Engineer: The target is a GST N-terminal domain-containing protein from Gammaproteobacteria.

Target sequence: MSLFDWLKGAENEPAPVVDSVDKLAFYQRAWCPYCERVKMVIGELELDIRECDTNEPEHLQALMAGGGQRMVPCLRIEPEPGQYFWLYESADIIAYLRRHFGADK

Starting minibinder: SPVRETLDMFEREVRAGAPADLIYAFFVALLRGARQGEKSKDHVREFLRIYRENRRYAGMEKIIRELEEILAQ

The two are predicted to dock like this:
């Protein structure tokens, strides 16, 4: 890994790959059709992903501080302990889940 | 109002030709809200009217029938 790769990766890196759903947390709220879209895929893939309700102040604060936006849905990915990548957009979240946790067909 | 905002979002997505799974997700949210007494029959009617005026999706028949059953009660 070169110094250039290290520096470039910090700004525009694709979502990191993790080996377990235990490293994922799904930030969502009620009355969010886009969140429901993601939940349907989570159910289809039978994934037991922790859900964080942004109506709870602690979860909203974490989303804003880490992700930088109060928007949901957002998938928090923890490739290393205490290090988080925040993936926004229902379409991108769905593509991530299907690619890394879906059946390969 | 929050309901009107969601109706506006739905209309924009339907007219833009959004993916069927997103449109279905709107109906799932609506059905849940209607069953819990949080969405009125008028809201259900407005979503169905917008959907039918655009008629570009397949696979919605069962969930639309469930919504129509709410209206009949």
């Amino acid at each position: 890994m070169s110094l250039f790769d290290w520096l470039k990766g910090a700004e525009n890196e694709p979502a990191p790959v993790v080996d377990s759903v235990d490293k994922l947390a799904f930030y969502q709220r009620a009355w969010c059709p886009y969140c429901e879209r993601v939940k349907m895929v989570i159910g289809e893939l039978e994934l037991d992903i922790r859900e964080c309700d942004t109506n709870e102040p602690e979860h909203l604060q974490a989303l804003m501080a880490g992700g930088g936006q109060r928007m949901v849905p957002c998938l928090r990915i923890e490739p290393e302990p205490g290090q988080y990548f925040w993936l926004y957009e229902s379409a991108d979240i769905i593509a991530y889940l299907r690619r890394h946790f879906g059946a390969d067909k | 109002s929050p309901v009107r905002e969601t109706l506006d979002m739905f209309e924009r997505e339907v007219r833009a030709g959004a993916p069927a799974d997103l449109i279905y997700a709107f109906f799932v949210a609506l059905l849940r809200g209607a069953r819990q007494g949080e969405k009125s029959k008028d809201h259900v009617r407005e979503f169905l009217r917008i959907y039918r005026e655009n008629r570009r999706y397949a696979g919605m028949e069962k969930i639309i029938r469930e919504l129509e059953e709410i209206l009949a009660q």

All structures and binding outcomes here are computed, not measured.

Say we put A25I into the binder. Gain, loss, or no real change?

Analyst: A large predicted loss. A25, on helix 2, sits against the target's E36 and R37, and with isoleucine no reliable bound arrangement emerges. The spot probably lacks room for a bulky, branched side chain. The starting design remains the parent.

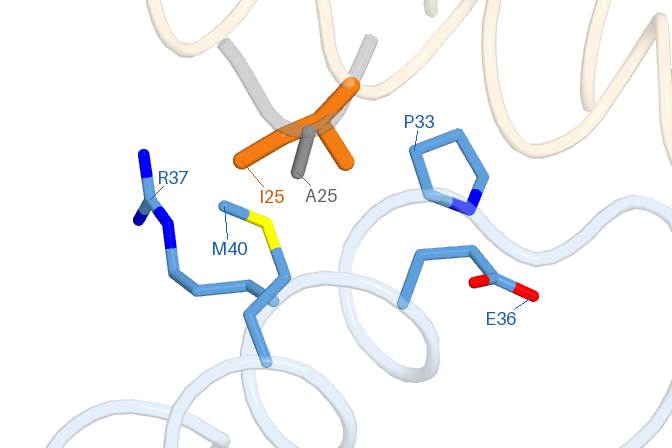
A25I beside target P33, E36, R37 and M40, with the old side chain gray, the new one orange and target residues blue. The close-ups each come from a single predicted structure, whose polar contacts are dashed; only those that persist from model to model count as bonds in the text.

Engineer: Does K39A outperform the parent?

Analyst: Yes, in the prediction, and it becomes the parent. This binder loop position touches target W31 with either side chain, but now the binder's P2 and V3 reach that ring too. Removing a long, charged lysine may let them close around it.

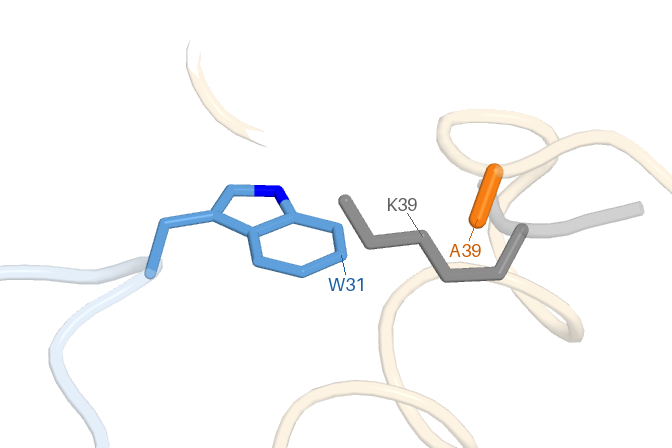
K39A beside target W31.

Engineer: Would A25S/F26G/A39S bind any differently?

Analyst: Yes, far more weakly as modelled, with no convincing complex. In the parent, A25 meets target E36 and R37, F26 covers target P33, and A39 touches target W31. Glycine removes an aromatic ring and tends to loosen helices, while the serines add polarity. Any of these could contribute.

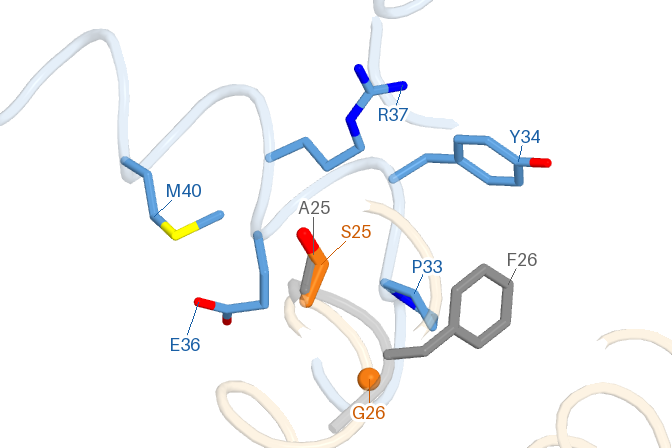
A25S and F26G near target P33, Y34, E36 and R37.

Engineer: I only have budget for improvements. Does L22W/E38M/A39M qualify?

Analyst: It doesn't; predicted binding falls sharply, and the binder's placement becomes uncertain. Tryptophan may be too large where L22 lies against target Y34 and R37. In the loop, methionine cannot reproduce E38's hydrogen bond to target W31, and A39M puts bulk back beside that ring.

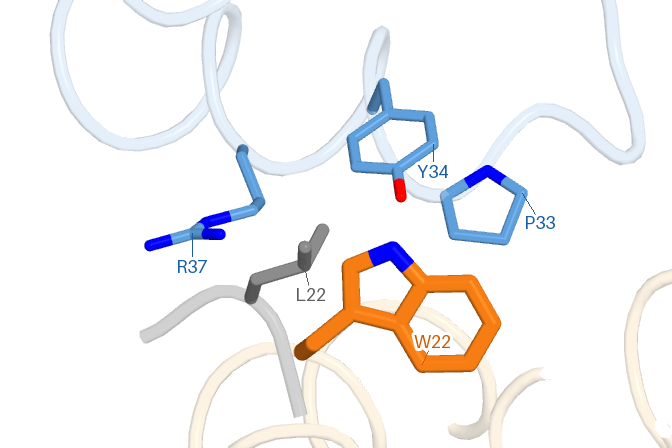
L22W near target P33, Y34 and R37.

Engineer: If the parent acquires E11A/A29I/A58S, which way does binding move?

Analyst: Sharply upward in the prediction, so all three carry forward. On helix 2, A29 only grazes target W31 and P33, whereas I29 rests against both and against E36. Binder M9 and L22 also gain contact with P33. Positions 11 and 58 have no lasting target contact, so filling space at 29 is the likeliest explanation, though it isn't isolated.

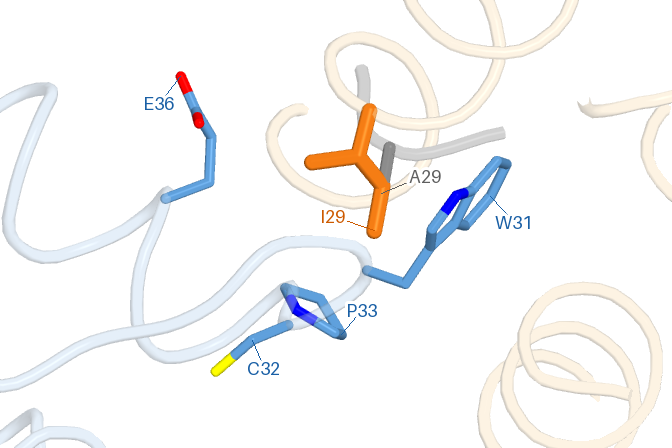
A29I beside target W31, C32, P33 and E36.

Engineer: Say we add A25V/R45E/R65E. Gain, loss, or no change?

Analyst: A large computed loss. V25 reaches target P33 and M40 as well as E36 and R37, but binder D21 loses its packing against R37, and L22 against P33. Valine may wedge the surfaces apart, consistent with A25I. The charge reversals on helices 3 and 4 make no steady target contact, yet could also matter.

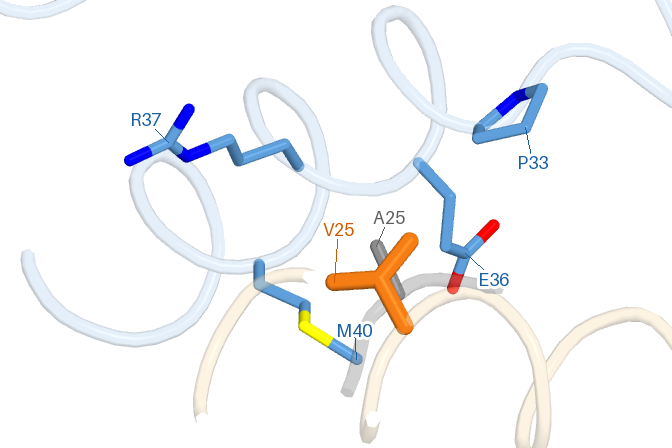
A25V among target P33, E36, R37 and M40.

Engineer: Is it fair to say T6L outperforms the parent?

Analyst: No, predicted performance is on par, and the parent stays. On helix 1, leucine keeps threonine's contact with target W31 and adds P33, while binder A25 reaches target M40 and I29 reaches target C32. However, W31 loses its hydrogen bond from binder E38 and its contact with A39, so the changes seem to cancel.

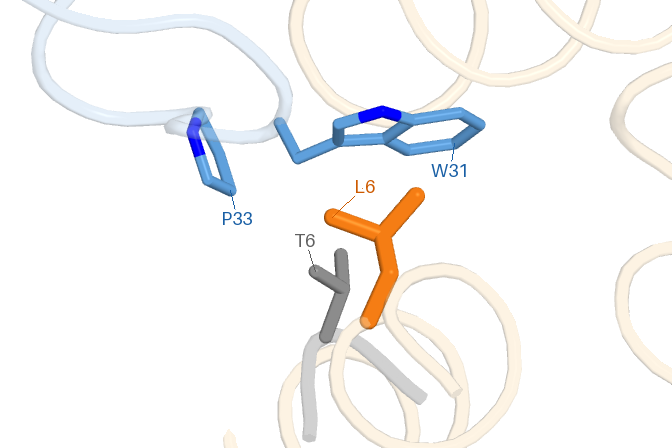
T6L beside target W31 and P33.

Engineer: Would L22M/L30A/E38K change binding?

Analyst: Yes, it is expected to weaken. M22 keeps target P33 and Y34 and adds R37, but target W31 loses coverage. K38 only skims it, without glutamate's hydrogen bond, A30 gives up leucine's faint touch, and binder A39 slips away. That uncovering plausibly outweighs any benefit.

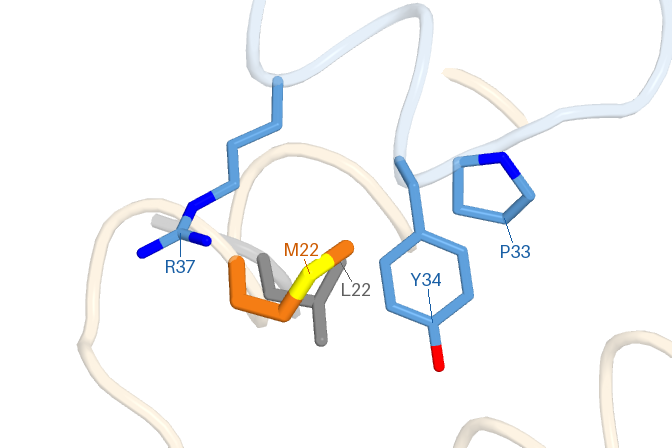
L22M near target P33, Y34 and R37.

Engineer: Does S1D/D8E/L30M earn a place in my budget?

Analyst: It doesn't; modelled binding is flat. M30, on helix 2, lies more fully against target W31 than leucine does, with no evident payoff for the variant. Binder positions 1 and 8 stay off the interface.

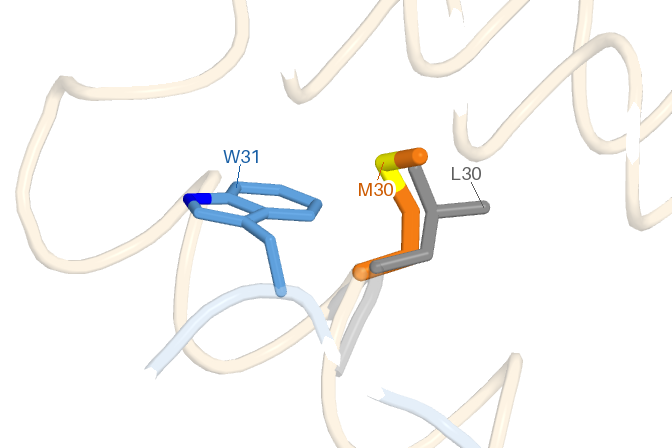
L30M beside target W31.

Engineer: Suppose the parent acquires A11E/I29V/L30M. Which direction then?

Analyst: Upward by the prediction, making this the new parent. V29 holds the same target residues as isoleucine: W31, P33 and E36. M30 just brushes W31, and E11 makes no steady contact. Binder E13 now packs against target Y34, while M9 and L22 leave P33. Valine may seat the helix better, but the contacts don't clearly explain the gain.

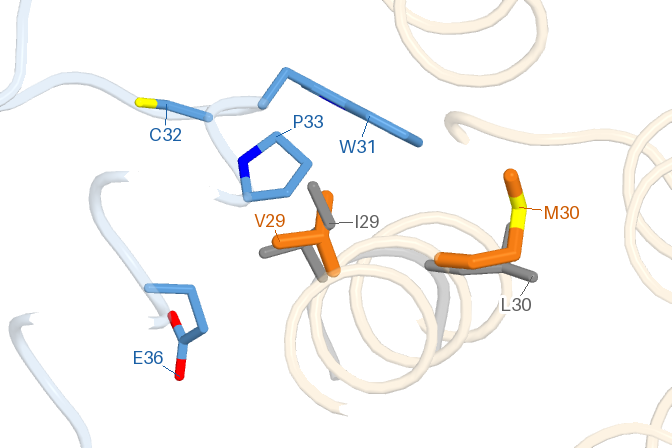
I29V and L30M near target W31, C32, P33 and E36.

Engineer: Say we introduce E13N/D21S/R32E. Gain, loss, or neither?

Analyst: A predicted loss. N13 lacks glutamate's hydrogen bond to target Y34. S21 still touches target R37, but trades a salt bridge for a hydrogen bond. R32E replaces the salt bridge to target E36 with two neighbouring negative charges. Each looks unfavourable, and this round cannot separate them.

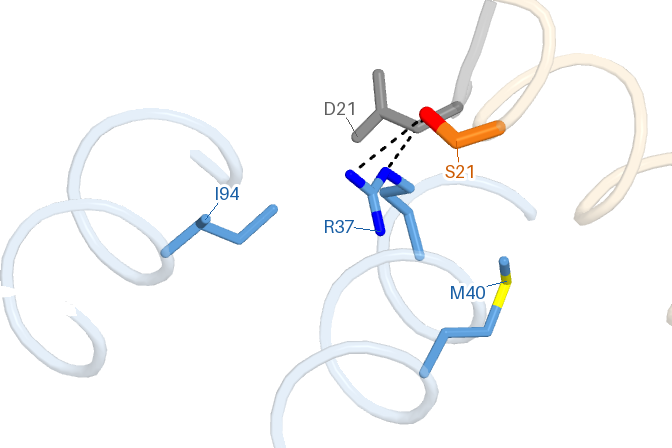
D21S near target R37, M40 and I94.

Engineer: Does D21M/L22K/Y24D beat the parent?

Analyst: No, it is computed to do far worse. M21 touches target R37 without the salt bridge. K22 keeps target Y34 but loses R37, whose charge may repel it. D24 hardly reaches target M40, which tyrosine covers well. Binder V28 picks up M40, apparently without making up the difference.

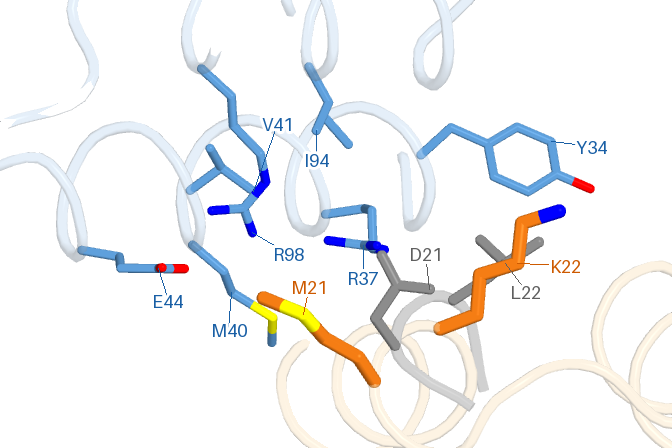
D21M and L22K near target Y34, R37 and M40.

Engineer: Would T6P/V29I/D42E bind differently from the parent?

Analyst: Yes, more weakly in the model. P6 still meets target W31, I29 keeps valine's partners, and E42 is off the interface. Binder M9 gains target P33 and Y34, and L22 regains P33, while E13 stops packing against Y34. That roughly reverses the shift accompanying I29V, though proline may also distort helix 1.

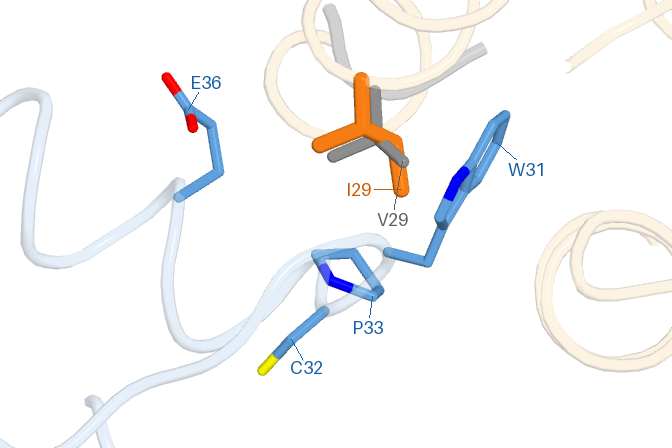
V29I beside target W31, C32, P33 and E36.

Engineer: Does F26L qualify as an improvement worth paying for?

Analyst: It doesn't; expected binding goes down. Leucine still contacts target P33, and binder M9 gains P33 and Y34. But E13 loses its hydrogen bond and packing with target Y34, D21 its packing with target R37, and binder R32 comes near the target's like-charged K39. The phenyl ring may set the spacing those polar pairs need.

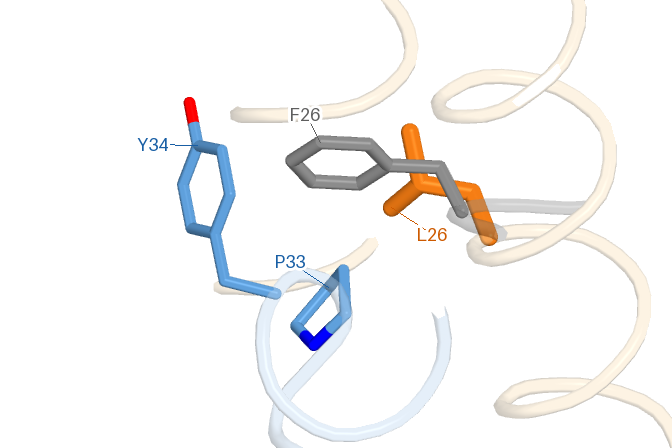
F26L beside target P33 and Y34.

Engineer: If the parent picks up V3I, where does binding go?

Analyst: Probably nowhere; the prediction is flat, so V3 stays. Either side chain lies against target W31 from the start of helix 1. The extra carbon finds no new partner, and binder E38 loses its packing on that ring.

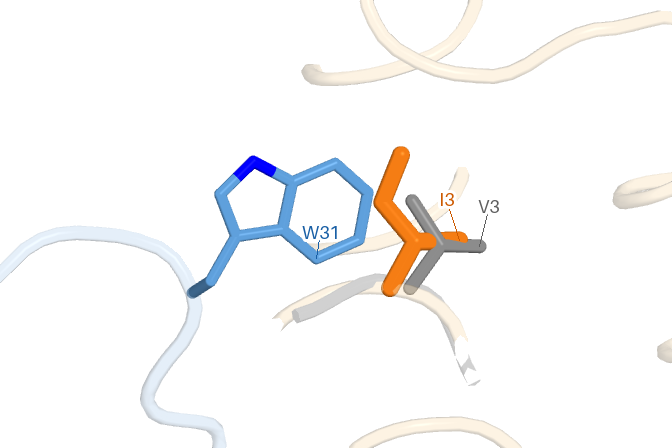
V3I beside target W31.

Engineer: Say we build L22Y/V29I/A39W. Gain, loss, or no real change?

Analyst: A large predicted loss, with no dependable bound structure. All three enlarge residues already touching the target: L22 at Y34 and R37, V29 at W31, P33 and E36, and A39 at W31. Isoleucine fits at 29 in earlier rounds, so crowding by the new aromatic rings seems the likelier cause.

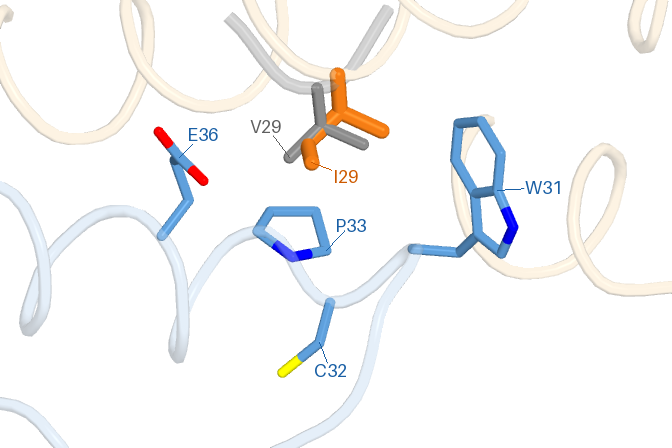
V29I near target W31, C32, P33 and E36.

Engineer: Which design ranks highest overall?

Analyst: The one carrying A29V/L30M/K39A/A58S, predicted to bind far better than the start, with a confidently modelled interface.

Its sequence: SPVRETLDMFEREVRAGAPADLIYAFFVVMLRGARQGEASKDHVREFLRIYRENRRYSGMEKIIRELEEILAQ

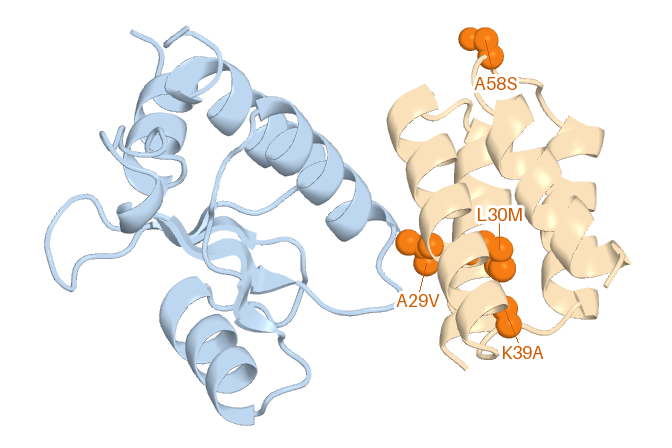
The final complex, with the target pale blue, the binder pale orange and side chains that differ from the start as orange spheres.

Engineer: What does this target want from a binder?

Analyst: The predictions favor a close fit around target W31 and P33. Binder P2, V3, T6 and a small A39 surround W31, with E38 hydrogen-bonding to it. Helix 2 carries most of the rest: a branched hydrophobic residue at 29, valine in the best design, spans target W31, P33 and E36. F26 covers target P33, L22 meets target Y34 and R37, and Y24 covers target M40.

They also favor matched polar partners: binder D21 with target R37, binder R32 with target E36, and binder E13 with target Y34.

The clearest things to avoid are enlarging A25 and shrinking F26. Variants with aromatics at 22, bulk at 39 or broken polar pairs also rank lower, though most of that evidence comes from combined mutations.